# Fitting an antibody Fv to a CENP-V/GFA domain

The binder covers a patchwork of strands and loops on a CENP-V/GFA domain-containing protein from leotiomyceta, where hydrophobic side chains lie among acidic and polar ones.

Target sequence: MQVGGCSIESVTTTTGSCLCNACTYAYTGSPALKAICHCISCRKISGGSNTVNYAVPEGNFSVTGGSPKSFSKDHEYGMVLTVFFCPDCGSTLWKEATAEQLKGFKLVQAGTLTESEKLDDGVDAEFYTTTRVPWLVALSGVDKRAEF

Starting Fv: VH: QVQLQQSDAELVKPGASVKISCKASGYTSDNPFDHWAKQKPEQGLEWIGYISPKNDKVKYNEKFKGKATLTADKSSSTAYMQLNSLTSEDSAVYFCKRENTKHWGQGTTLTVSS VL: DIQMTQSPASLSVSVGETVTITCRASENTYAFLAWYQQKQGKSPQLLVYAAYQKADGVPSRFSGSGSGTQYSLKINSLQSEDFGSYYCQHSISGPFTFGGGTRLEIK

The predicted pose of the binder on its target:
Amino acid sequence: MQVGGCSIESVTTTTGSCLCNACTYAYTGSPALKAICHCISCRKISGGSNTVNYAVPEGNFSVTGGSPKSFSKDHEYGMVLTVFFCPDCGSTLWKEATAEQLKGFKLVQAGTLTESEKLDDGVDAEFYTTTRVPWLVALSGVDKRAEF
Amino acid sequence: QVQLQQSDAELVKPGASVKISCKASGYTSDNPFDHWAKQKPEQGLEWIGYISPKNDKVKYNEKFKGKATLTADKSSSTAYMQLNSLTSEDSAVYFCKRENTKHWGQGTTLTVSS
Amino acid sequence: DIQMTQSPASLSVSVGETVTITCRASENTYAFLAWYQQKQGKSPQLLVYAAYQKADGVPSRFSGSGSGTQYSLKINSLQSEDFGSYYCQHSISGPFTFGGGTRLEIK
């Protein structure tokens, strides 16, 4: 017989924040997908070679502090990409896209998680692998997609 | 409020080609893709492909490469699907759908008969 | 290509019953999955997206669940307007294939 929905193991809460802690968020449960995106827009968003994204169902996500600002731009692959960031320190917290396949998800930027060790669990997939910088080795044992 | 109006039903002979249109009204520049699907009588839906009206990028289900050609005319807000070398297996209702809208086009019935 | 296997193919039920329709993917779709309702002679309409999220105006008796390669659409306390066909579709990467459909008929 299963224990009811208020059991100890039924729901987890994960929190995140920008660098200055003015903007904070939380989500419940697990991300649906953990993915590295190598597209050119993601290089500019992170200021590095890629982004690490946790696709969280939108109903599980909430802003818990501050007022993130947004910026939208046409993505090179035919969608509109919106980034949400702290107006004080500039940290990107999550992004959204208008492609129907991404509707209903918040793409949380995994580097902003409060518990940094959650990144140790790895990722499920790499996307836009045709633009992975050549000095980064493809991860073994993960799904690989040229495009989303 | 985007509405999609498809061209009228077609009755054609085997071997012919047809071009089905899908005209959007209330169109905005933010709509990313037009998708197409096929539904044969008493059967399910098959995804044919999409075209991006922004940059004309096209992706096809491999099953429909060579059968279907997707194009768009931005000046008239109209997407097109051409079907070639028609056989009775192509008799179906064809739908267009714009991403981020809840409604599809009304469907275009294609009947291929000798 | 990811293949979607939907079951059952058809189902006869009475108003007030609870129905579960399942969709199995040949590969993990990571909840990038939608459910559509199509009434006879009409275009499909979106019911659920992102596996769990009800589209605007969809009654609370509809719910989506599942993960990985197995997903379900549940209809609690079926109403007369719910009869018709139901399809799943994945959206993790193209081609965005549909399940074979489930026809829901009045018993």

Numbering runs sequentially along each chain, not by an antibody convention. All structures here are predicted, and every outcome is computed from them rather than measured. Each variant is built on, and compared with, the best design so far.

## The CDR3 loops and CDR-L1

What happens with heavy-chain E99->D plus light-chain A31->E and I92->Y? E99 lies against target A99 and E100, hydrogen-bonding to the latter's backbone. A31 grazes target A32 and F105, and I92 grazes L33, F127 and F148. The result is a large predicted loss, and the variant is dropped. No reliable pose emerges, so no single mutation can be blamed.

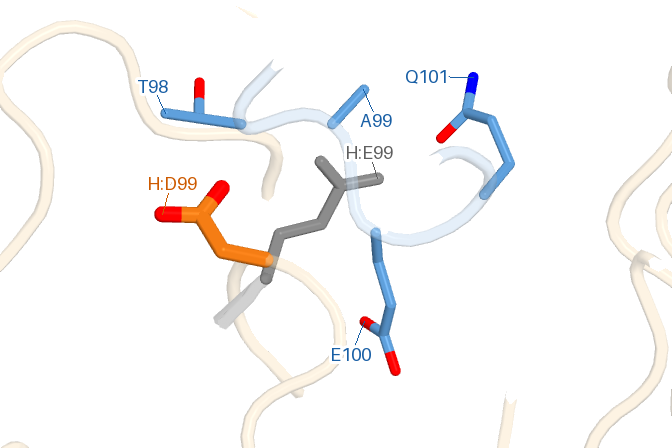
Heavy-chain E99->D overlaid on the earlier pose near target A99 and E100, with the old side chain gray, the new one orange and target residues blue. Throughout, dashed lines are the polar contacts of just the one model drawn; some don't hold up in repeat predictions, and the text doesn't count them.

How do heavy-chain F33->K and N100->G fare with light-chain G94->Y? F33 rests on target G78, N100 bonds to the target's T98 backbone, and G94 has no lasting contact. The set is computed to be favorable and is kept. K33 still meets G78 and G100 loses the bond, while Y94 reaches target E147 and F148, bonding to the F148 backbone. That added surface may help, though the credit cannot be divided.

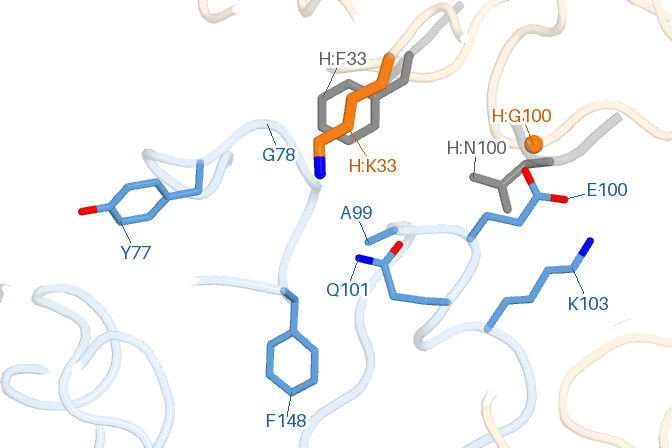
Heavy-chain F33->K and N100->G, with target G78, A99 and E100.

What about heavy-chain N31->Y with light-chain Y30->E and A31->G? N31 touches target G78 and bonds to the H75 backbone. Y30 covers target L33 and D124 and bonds to D143, while A31 brushes A32 and F105. The variant is expected to reduce affinity sharply and is discarded. Its pose is uncertain, but a glutamate beside two target aspartates could be repelled.

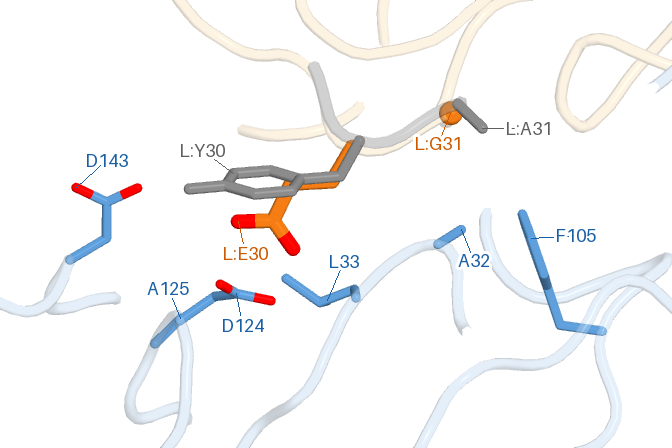
Light-chain Y30->E and A31->G overlaid on the earlier pose, near target L33, F105, D124 and D143.

What does light-chain F32->W do alone? F32 nestles among target L33, Q101, L102, F105 and F148. A large loss is predicted, so phenylalanine stays. No dependable pose is found; the larger indole probably crowds this enclosed site.

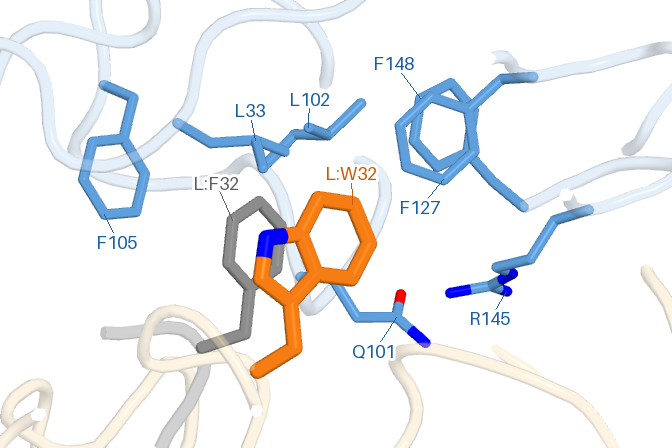
Light-chain F32->W among target L33, Q101, L102, F105 and F148.

And light-chain I92->Y by itself? I92 now only skims target F127 and R145. This is a predicted gain, carried forward. Y92 lies against target L33, F127 and R145 and bonds to D143, which light-chain Y30 releases. Tyrosine seems to suit a hydrophobic patch with a polar rim.

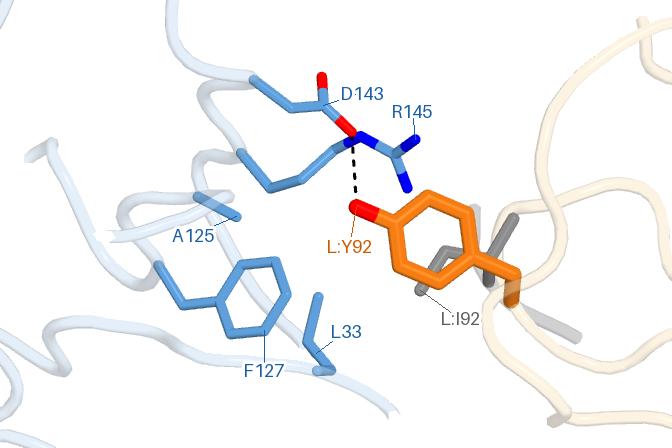
Light-chain I92->Y beside target L33, F127, D143 and R145.

What does heavy-chain E99->D do in isolation? E99 bonds to the backbone of target E100, close to its negative charge. The mutation is expected to enhance affinity and is retained. D99 keeps the same contacts, while heavy-chain G100 and N31 gain bonds to target E100 and M79, respectively. The shorter side chain may let the loops settle closer. With two of its mutations favorable alone, the first variant's loss casts suspicion on light-chain A31->E.

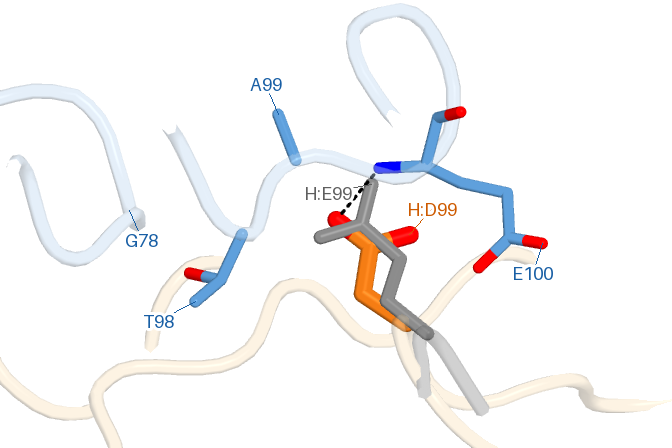
Heavy-chain E99->D near target T98, A99 and E100.

## The CDR-H1 and CDR-H2 edge

How do heavy-chain D30->E and Y50->W combine with light-chain Y52->D? D30 grazes target V80, Y50 bonds to E147, and Y52 rests on P57. The computed effect is about neutral, so none is adopted. W50 trades its bond for contact with target Y77, E30 nears the like-charged D74, and D52 loses touch. Gains and losses may cancel.

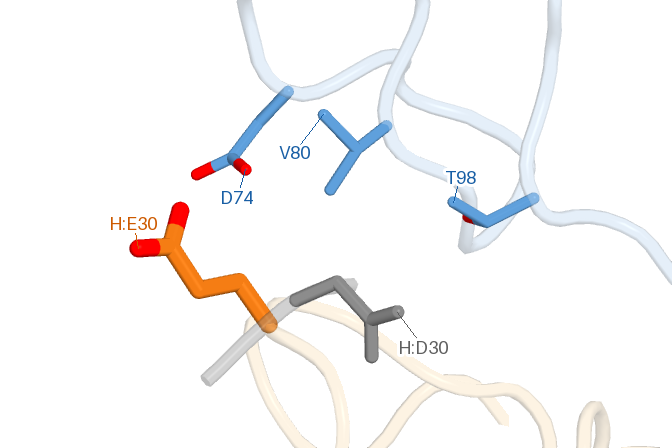
Heavy-chain D30->E near target D74 and V80.

What follows from heavy-chain P32->H and S52->I? Both original residues just brush target G78. The pair brings a predicted gain and is kept. H32 remains marginal, but I52 lies against target Y77 and G78. Heavy-chain N31 gains a bond to target D74 while losing those to H75 and M79. Hydrophobic cover from isoleucine is a plausible cause, though it is not isolated.

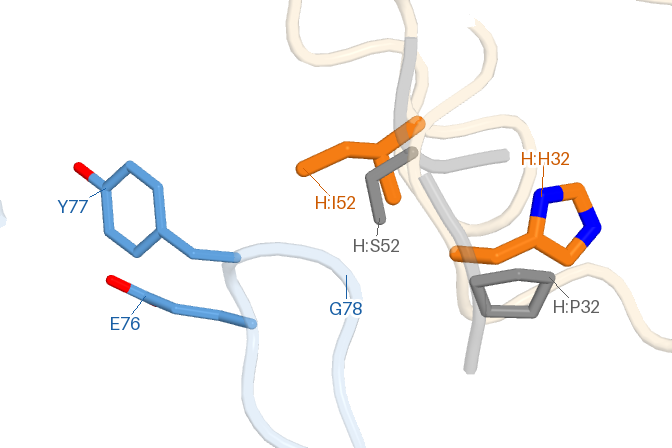
Heavy-chain S52->I and P32->H beside target E76, Y77 and G78.

## The hydrophobic patch and surrounding loops

What do light-chain F32->W, Y49->F and Y92->H do together? F32 fills its site by target L102 and F105, Y49 lies along K103 and G104, and Y92 covers L33 and F127 while bonding to D143. They are computed to be strongly unfavorable and are dropped. W32 loses L102 and F105, F49 loses G104, and H92 keeps the D143 bond but leaves L33 and F127. Light-chain Y30 also loses contacts, consistent with tryptophan again crowding the site.

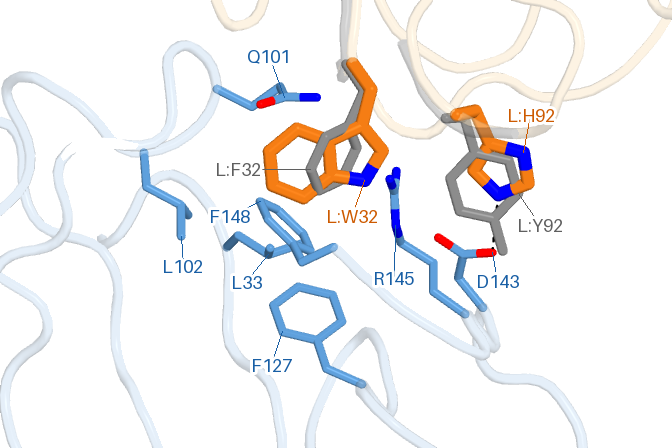
Light-chain F32->W and Y92->H near target L33, F127 and D143, with the old binder overlaid on the new pose.

How do heavy-chain N31->H and I52->L fare with light-chain A31->L? N31 bonds to target D74 and M79 and touches G78, I52 covers Y77 and G78, and A31 meets F105. The prediction is a loss, and the variant is set aside. Most of these contacts persist, and L31 adds target A32. However, heavy-chain K54 loses its salt bridge to target D74 and N55 its bond to E76, which may outweigh a new bridge from heavy-chain K57 to target E147.

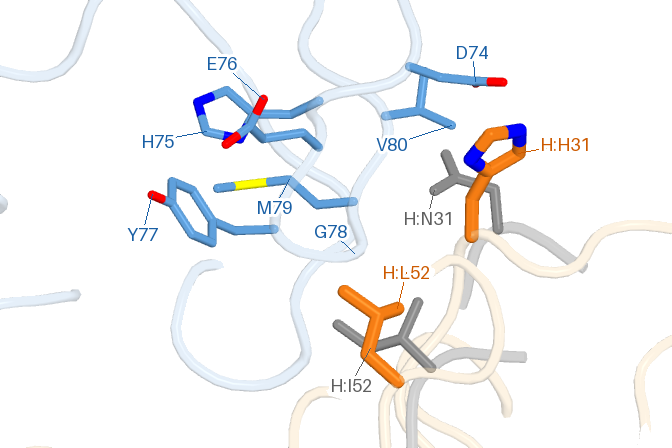
Heavy-chain N31->H and I52->L along target D74 to V80.

What about heavy-chain Y50->N and T101->S with light-chain A31->E? Y50 bonds to target E147, T101 skims E100, and A31 touches F105. This set is expected to reduce affinity greatly and is not kept. N50 and S101 make no stable contact, and E31 leaves F105 for target A32. A charge beside this hydrophobic patch may be costly, as the first variant also suggests.

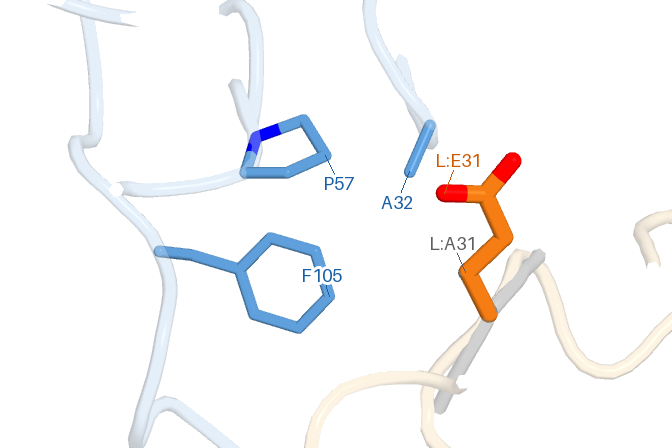
Light-chain A31->E near target A32, P57 and F105.

What does light-chain S91->V change? S91 touches target Q101 and bonds to it through its own backbone. Predicted affinity is essentially unchanged, so serine stays. V91 keeps both contacts, as befits a bond that needs no side chain.

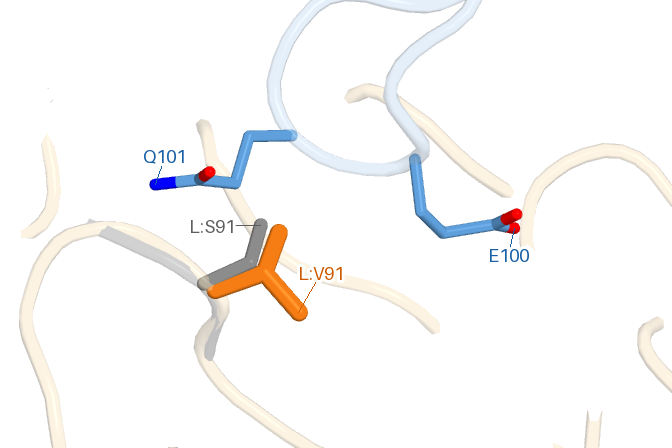
Light-chain S91->V beside target E100 and Q101.

How does the light-chain framework mutation Y49->W fare? Y49 lies along target K103 and G104. It is computed to be unfavorable and is discarded. W49 holds those contacts, but light-chain Y30, A31 and A50 lose theirs with target A32, F105 and G104, respectively. The wider ring may push its neighbors away.

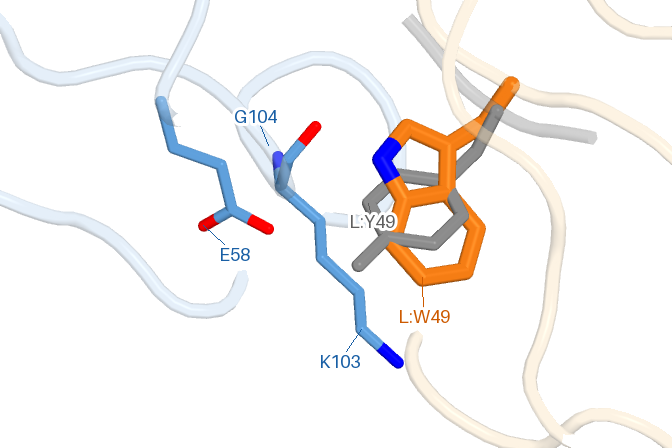
Light-chain Y49->W near target E58, K103 and G104.

What comes of light-chain T29->V, F32->M and Q53->S? T29 has no lasting contact, F32 sits among target L33, Q101, L102, F105 and F148, and Q53 touches and bonds to E58. Together they give a predicted gain and are adopted. V29 stays clear of the target, M32 keeps only F105 and F148, and S53 preserves the bond. Flexible methionine may ease a tight fit, but the contacts do not clearly explain the gain.

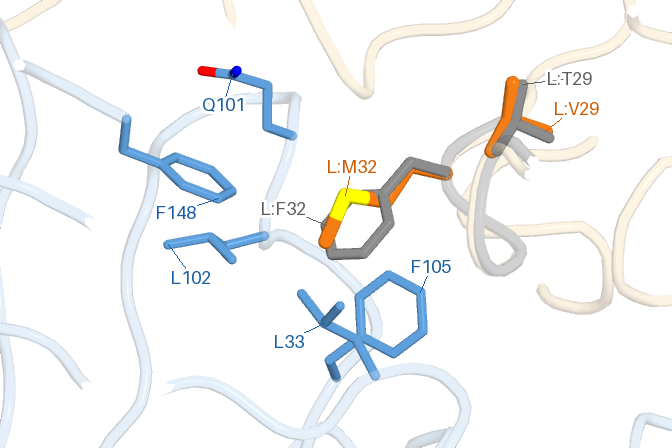
Light-chain F32->M and T29->V, with target L33, L102, F105 and F148.

## The whole interface

This last variant is the best overall, with a confidently modelled interface and a large predicted gain over the start.

Final Fv: VH: QVQLQQSDAELVKPGASVKISCKASGYTSDNHKDHWAKQKPEQGLEWIGYIIPKNDKVKYNEKFKGKATLTADKSSSTAYMQLNSLTSEDSAVYFCKRDGTKHWGQGTTLTVSS VL: DIQMTQSPASLSVSVGETVTITCRASENVYAMLAWYQQKQGKSPQLLVYAAYSKADGVPSRFSGSGSGTQYSLKINSLQSEDFGSYYCQHSYSYPFTFGGGTRLEIK

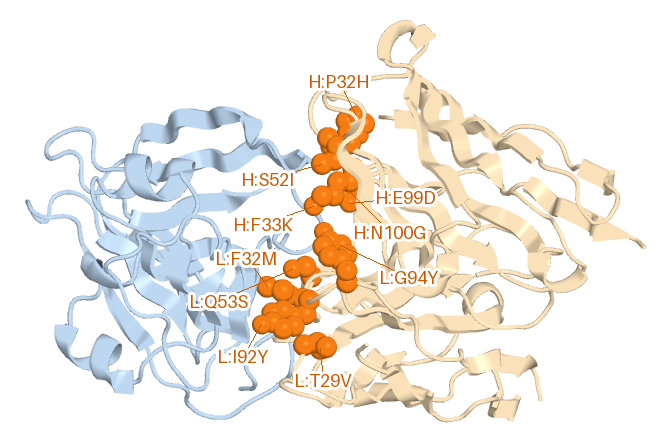
The final complex, with the target pale blue, the binder pale orange and side chains that differ from the start as orange spheres.

The predictions favor a light chain that covers target L33, F105, F127 and F148 without crowding them. That means tyrosine at 92 to reach target D143 as well, tyrosine at 30 and 49, methionine or phenylalanine at 32, and probably alanine at 31. Light-chain 91 accepts serine or valine.

On the heavy chain, they favor a short aspartate at 99 against the target's E100 backbone, hydrogen-bonding N31, and probably isoleucine at 52 over target Y77 and G78. Lysines at 54, 59 and 97 pair with target D74, E147 and E100.

They disfavor tryptophan at light-chain 32 or 49 and, less certainly because these mutations never appear alone, glutamate at light-chain 30 or 31.